# Substitutions in a nanobody against a bacterial peroxidase

Target, a bacterial peroxidase (possibly one domain of it): MHDYTQAGLNPREKAIADFAVKVTRAPNTNCPDDIENLRSQGMSDRDIVSLVEIIAYYNMSTRIFESLSTIE

Starting nanobody, numbered sequentially along the chain: QVQLVESGGGSVQAGGSLRLSCAASGSSILILSAGWFRQAPGKEREGVAALNVLRGRTYYADSVKGRFTVSLDNAKNTVYLQMNSLKPEDTALYYCAADVLEISPSSTLYLHFYWGQGTQVTVSA

All structures and binding outcomes here were computed, and none was measured.

1. Seemingly, the G56E/T58V variant had lower predicted affinity than the starting design, which remained the working design. In CDR2, Gly56 had grazed target His2 and Arg25, and Thr58 had rested against target Met1. The variant could not be placed reliably on the target, so the roles of the new side chains were unknown.

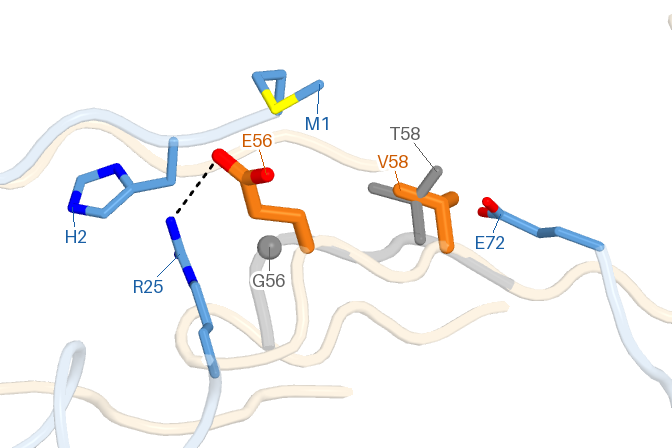
G56E/T58V near target Met1, His2 and Arg25, with old side chains in gray, new ones in orange and target residues in blue. Dashes in these pictures mark polar contacts in a single prediction; the text counts only contacts that most of the models share.

2. R55M/Y59D was expected to leave binding about the same, and was not adopted. In CDR2, Arg55 had brushed target Thr24, Arg25 and Asn59, while Tyr59 had lain against target Phe65 and Thr70. The variant's placement was uncertain, making this weak evidence that either residue was dispensable.

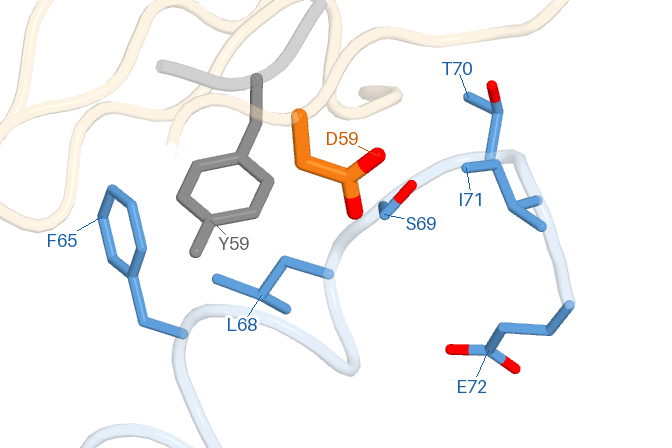
Y59D near target Phe65 and Thr70.

3. The computation for D99R/S107G gave tighter binding, and this variant became the working design. In CDR3, Asp99 had leaned on target Tyr58, whereas the longer Arg99 hydrogen-bonded to target Ser61. Gly107 gave up the serine's hydrogen bond to target Arg12, only skimming that residue and Asp47. Arginine's reach or glycine's flexibility may have outweighed that loss.

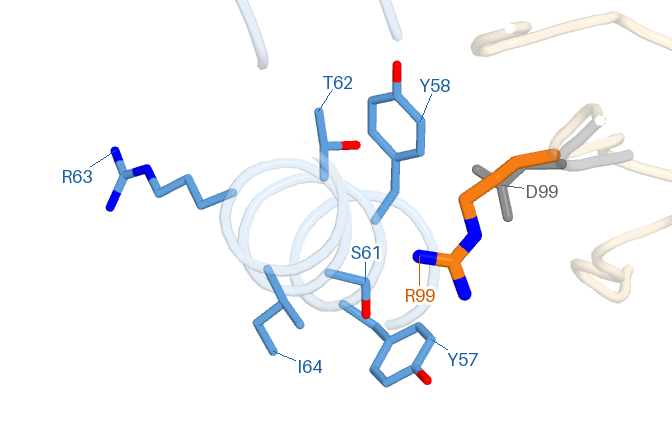
D99R near target Tyr57, Tyr58 and Ser61.

4. All told, the N52D/L109V variant bound far more strongly in the prediction and became the working design. Asp52 in CDR2 kept the asparagine's hydrogen bond and packing with target Tyr58 and added contact with Ile64. In CDR3, Leu109 had met target Leu51, while Val109 also nestled against Ser50 and Ile54. The binder's Pro105 backbone and Thr108 gained hydrogen bonds to target Arg12 and Asp47, respectively, although Arg99 lost its bond to target Ser61. The compact valine may have seated CDR3 better against this helix, but its share could not be separated from the aspartate's.

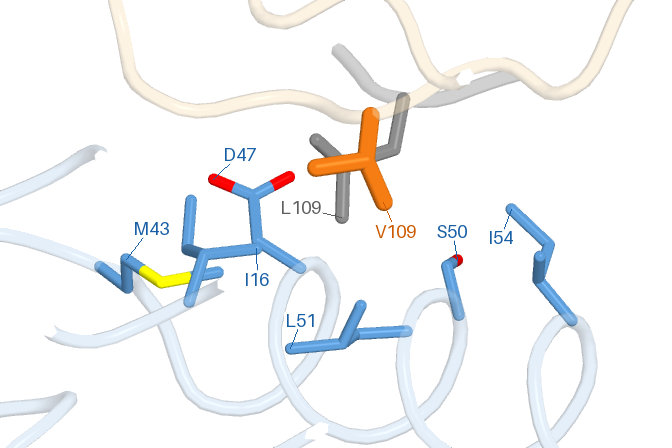
L109V near target Ser50, Leu51 and Ile54.

5. Variant R99G/F113L behaved as a severely compromised binder in the model and was discarded. In CDR3, Arg99 had lain against target Tyr57 and Leu68, and Phe113 against Leu68. Neither replacement held a steady contact, and a new salt bridge from binder Arg57 to target Glu66 apparently did not compensate. Shrinking both side chains together probably left this nonpolar patch uncovered.

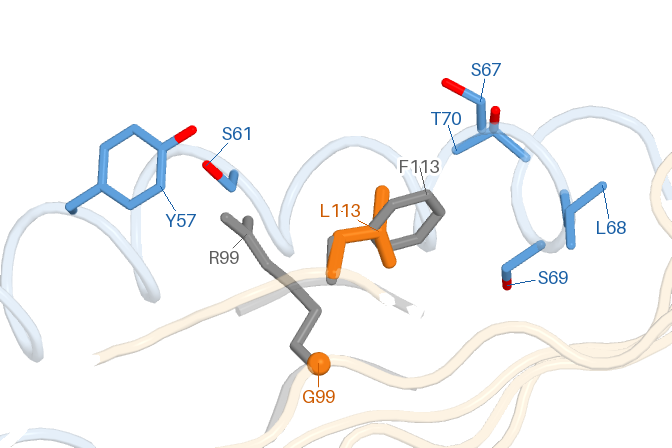
R99G/F113L near target Tyr57 and Leu68.

6. The binder bearing L32R/A34Q was predicted to engage the target far less tightly than the working design, and was dropped. In CDR1, Leu32 had packed against target Tyr58 and hydrogen-bonded to it through the backbone, but Arg32 made no lasting contact. Gln34, like the alanine, hardly reached target Leu68. The loop's contacts shifted: binder Ser28 lost its bond to target Glu13, and binder Leu30 traded target Tyr4 and Leu9 for Glu13 and Ile16. A charged side chain may have been a poor fit at position 32.

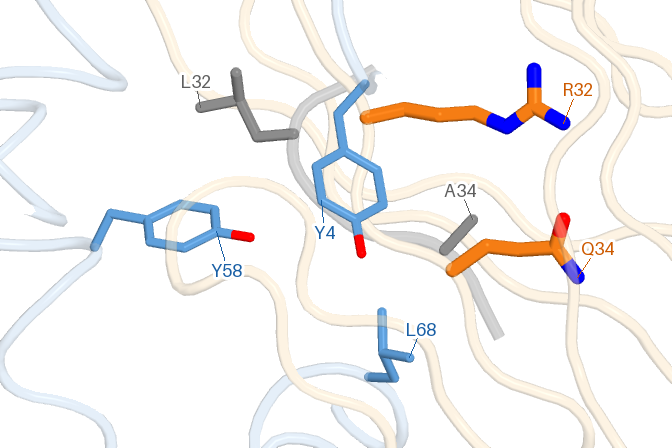
L32R/A34Q near target Tyr4, Tyr58 and Leu68.

7. The A97L/G107A/F113Q variant's modelled affinity was lower than that of the working design, which was retained. Within CDR3, Leu97 gained packing on target Phe65 and Ala107 on target Arg12 and Met43, but polar Gln113 lost the phenylalanine's contact with target Leu68. The binder's Leu30, Ile31 and Val53 also let go of target Tyr4. These losses plausibly outweighed the added contacts.

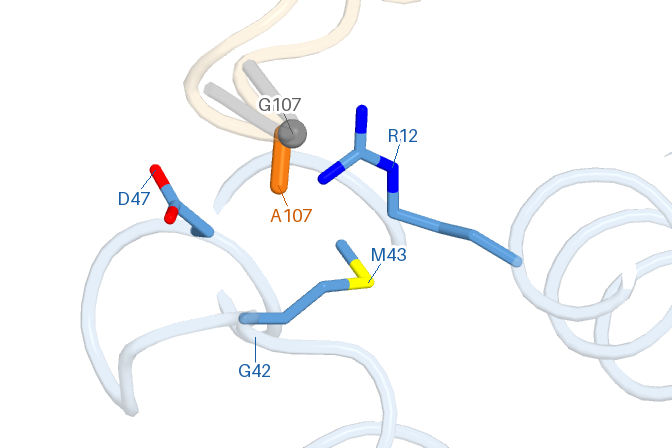
G107A near target Arg12, Met43 and Asp47.

8. L30V/S33N/A97S was expected to weaken binding greatly and was set aside. In CDR1, Leu30 had fitted among target Tyr4, Leu9 and Ala17, and Ser33 against target Tyr58. Ala97 in CDR3 had scarcely met target Leu68. Valine may have been too short for leucine's nonpolar niche, but with no dependable model of the complex this remained a guess.

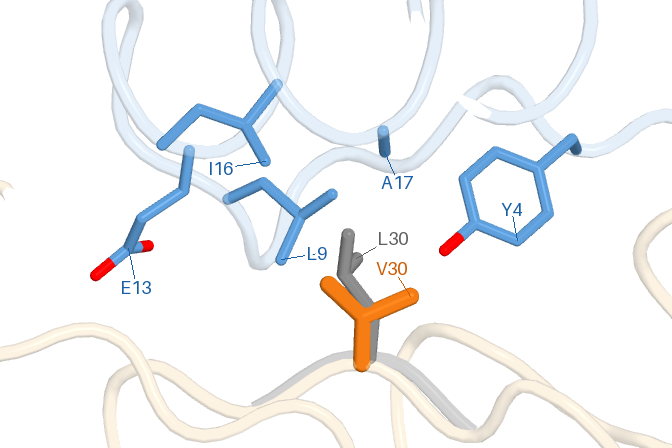
L30V near target Tyr4, Leu9 and Ala17.

9. Weaker binding was computed for R99D/S106G/F113H, so these CDR3 substitutions were not kept. Asp99 returned to target Tyr58, giving up the arginine's contacts with target Tyr57 and Leu68. His113 also left Leu68 and only grazed Tyr57. Gly106, like the serine, stayed at the fringe of target Arg12, Gly42 and Asp47. As in trial 5, uncovering target Leu68 was a plausible cost.

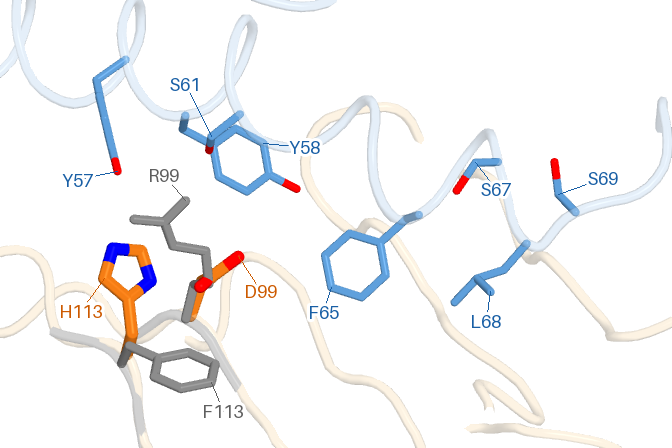
R99D/F113H near target Tyr57, Tyr58 and Leu68.

10. Overall, the R55D/T108S variant bound more weakly in the prediction and was rejected. In the working design, CDR2's Arg55 hydrogen-bonded to the backbone of target Asn59 and Ser61, whereas Asp55 merely brushed target Thr24 and Arg25. Ser108 in CDR3 preserved the threonine's bond to target Asp47. Position 55 therefore seemed the likelier cause, since aspartate is short and cannot donate hydrogen bonds to backbone carbonyls.

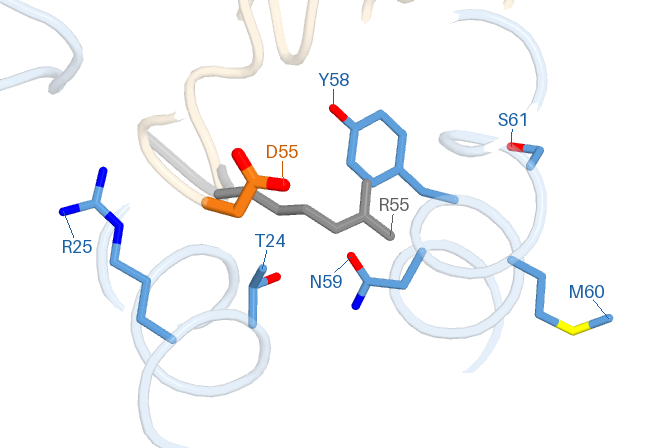
R55D near target Thr24, Arg25, Asn59 and Ser61.

11. Variant L54V/R57F was modelled as a much poorer binder and went no further. In CDR2, Leu54 had sat among target Tyr4, Ala20, Val21, Thr24 and Tyr58, with its backbone bonded to target Arg25. Binder Arg57 had lacked a steady partner. Shortening so well enclosed a leucine could have left a cavity, though no trustworthy pose emerged to show this.

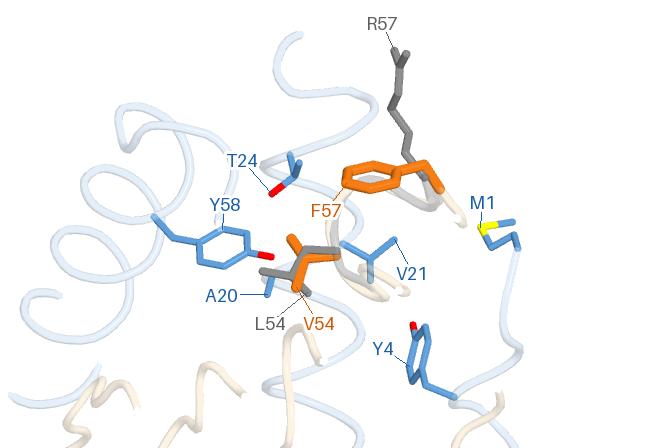
L54V/R57F near target Tyr4, Ala20, Val21, Thr24 and Tyr58.

12. The binder bearing A50L/L54I, both in CDR2, was predicted to engage the target less tightly than the working design, which stood. Ile54 retained the leucine's partners. Ala50 had touched target Ile64 and Phe65, but Leu50 met only Phe65. Elsewhere, binder Asp52 stopped packing against target Tyr58, and binder Leu101 against target Ile54. Extra bulk at position 50 or different branching at 54 may have disturbed the fit.

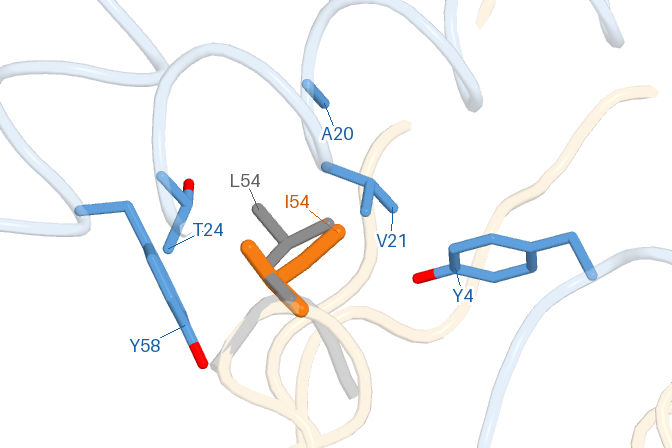
L54I near target Tyr4, Ala20, Val21, Thr24 and Tyr58.

13. The D52N/I103L variant's computed affinity fell far below the working design's, and it was discarded. Asn52 in CDR2 still bonded to target Tyr58 but lost contact with Ile64, and binder Ala50 slipped off target Phe65. Leu103 in CDR3 met target Glu13 and Ile16, as the isoleucine had. The drop was consistent with aspartate having helped in trial 4, though these modest contact changes did not explain its size.

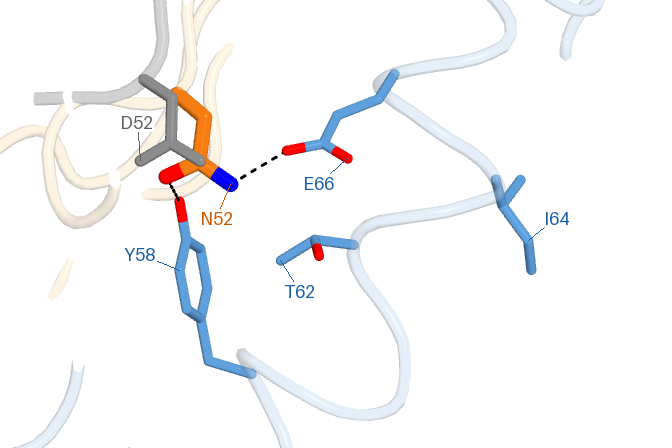
D52N near target Tyr58 and Ile64.

14. I31V/I103L was expected to weaken binding sharply and was not carried forward. Val31 in CDR1 lost the isoleucine's backbone hydrogen bond to target Tyr4 and only skimmed Gln6. This time Leu103 loosened from target Glu13 and Ile16. The bonds from binder Ser28 to target Glu13 and from binder Pro105 to target Arg12 also disappeared. Two large predicted losses now shared I103L, suggesting that isoleucine's shape mattered, although the substitution was never tried alone.

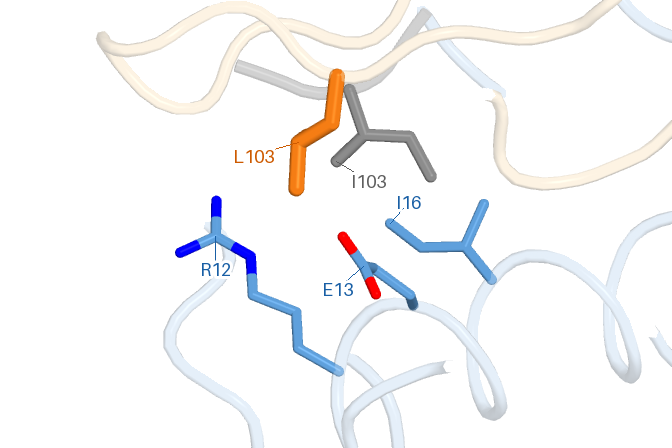
I103L near target Arg12, Glu13 and Ile16.

15. For I31H/D52S, the computation gave much weaker binding, and the working design was unchanged. Ile31 had tied the CDR1 backbone to target Tyr4, and Asp52 had held CDR2 against target Tyr58 and Ile64. Altering both anchors may have been too disruptive, but the complex was too uncertain to reveal the new contacts.

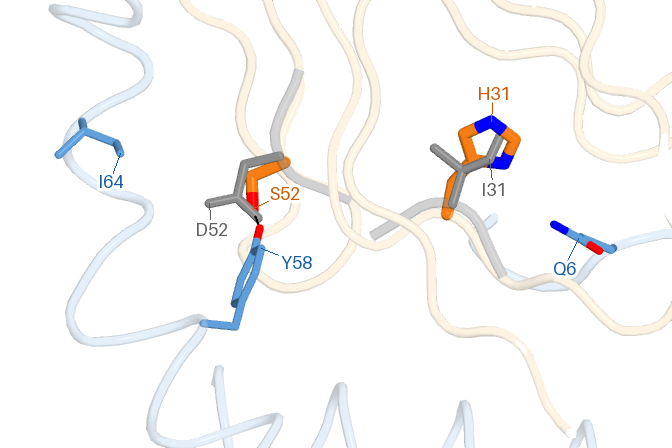
I31H/D52S near target Gln6, Tyr58 and Ile64.

16. On balance, the A50M/A97L variant bound more weakly in the model and was passed over. Met50 in CDR2 kept the alanine's contact with target Phe65 but lost Ile64, as leucine had. Leu97 in CDR3 again reached target Phe65, and binder Arg99 regained its bond to target Ser61. Larger side chains may have crowded this patch instead of filling it.

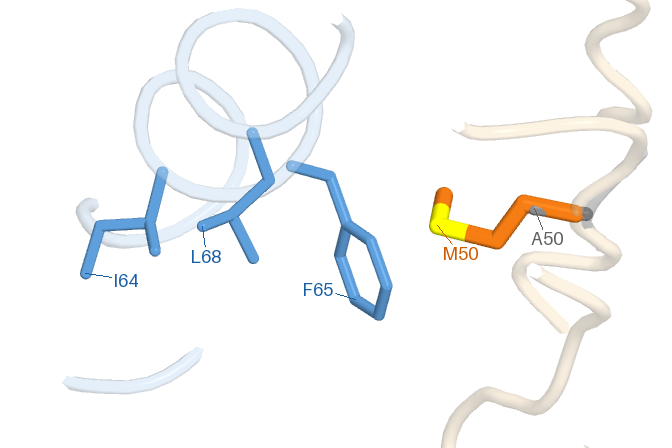
A50M near target Ile64, Phe65 and Leu68.

17. Variant L32F/R57K/F113L behaved as an improved binder in the prediction and became the working design. Phe32 in CDR1 kept both of the leucine's interactions with target Tyr58, and its larger ring also reached Ala20. Lys57 in CDR2, like the arginine, had no steady partner. Leu113 in CDR3 held target Leu68, unlike in trial 5, perhaps because binder Arg99 was still present. That arginine now bonded to the backbone of target Ser67, while binder Leu54 lost contact with target Val21. Fuller packing by Phe32 was a plausible, unproven source of the gain.

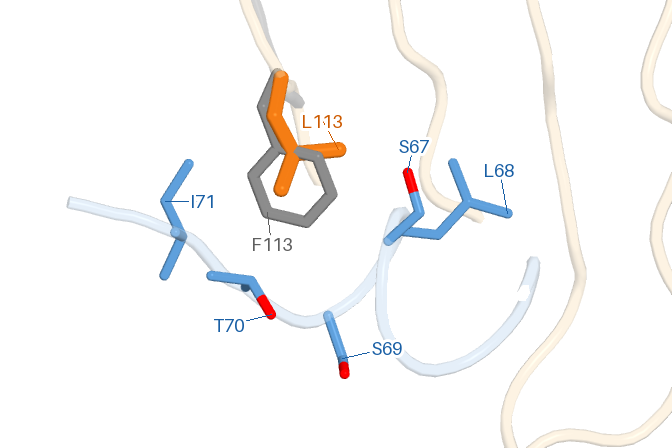
F113L near target Ser67, Leu68 and Ser69.

The best design combined L32F/N52D/R57K/D99R/S107G/L109V/F113L, from trials 3, 4 and 17. It had a confidently modelled interface and was predicted to bind far better than the starting nanobody.

Final sequence: QVQLVESGGGSVQAGGSLRLSCAASGSSILIFSAGWFRQAPGKEREGVAALDVLRGKTYYADSVKGRFTVSLDNAKNTVYLQMNSLKPEDTALYYCAARVLEISPSGTVYLHLYWGQGTQVTVSA

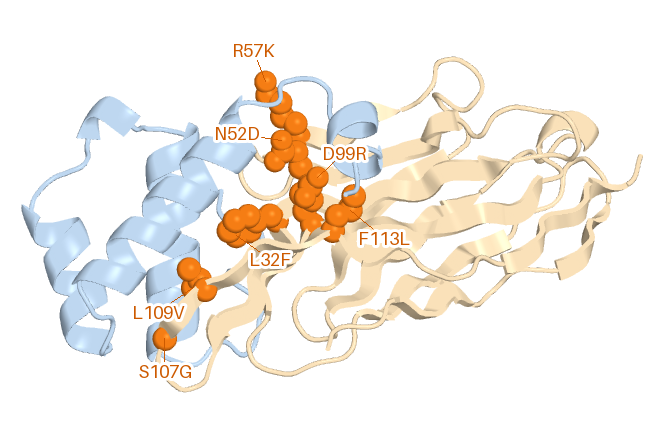
The whole final complex, with the target in pale blue, the binder in pale orange and side chains that differ from the start as orange spheres.

Although substitutions were never tested singly, the predictions favored a binder that surrounded target Tyr58 with nonpolar Phe32 and Leu54 and offered it a hydrogen bond from Asp52. Binder Leu30 and the Ile31 backbone held target Tyr4. In CDR3, branched aliphatic side chains suited the target's helices, with Ile103 against target Ile16, and Leu101, Val109 and Leu111 around target Ile54. Target Leu68 was best covered by leucine or phenylalanine at binder position 113, while target Ile64 and Phe65 suited a small Ala50. Favored polar contacts came from long arginines at binder positions 55 and 99, which reached the target backbone, and from a hydroxyl at 108 facing target Asp47.

The predictions argued against variants that shortened the binder's Leu30 or Leu54, replaced Ile31, Asp52 or Ile103, enlarged positions 50 or 97, put a charge at 32, removed Arg99, or made position 113 polar.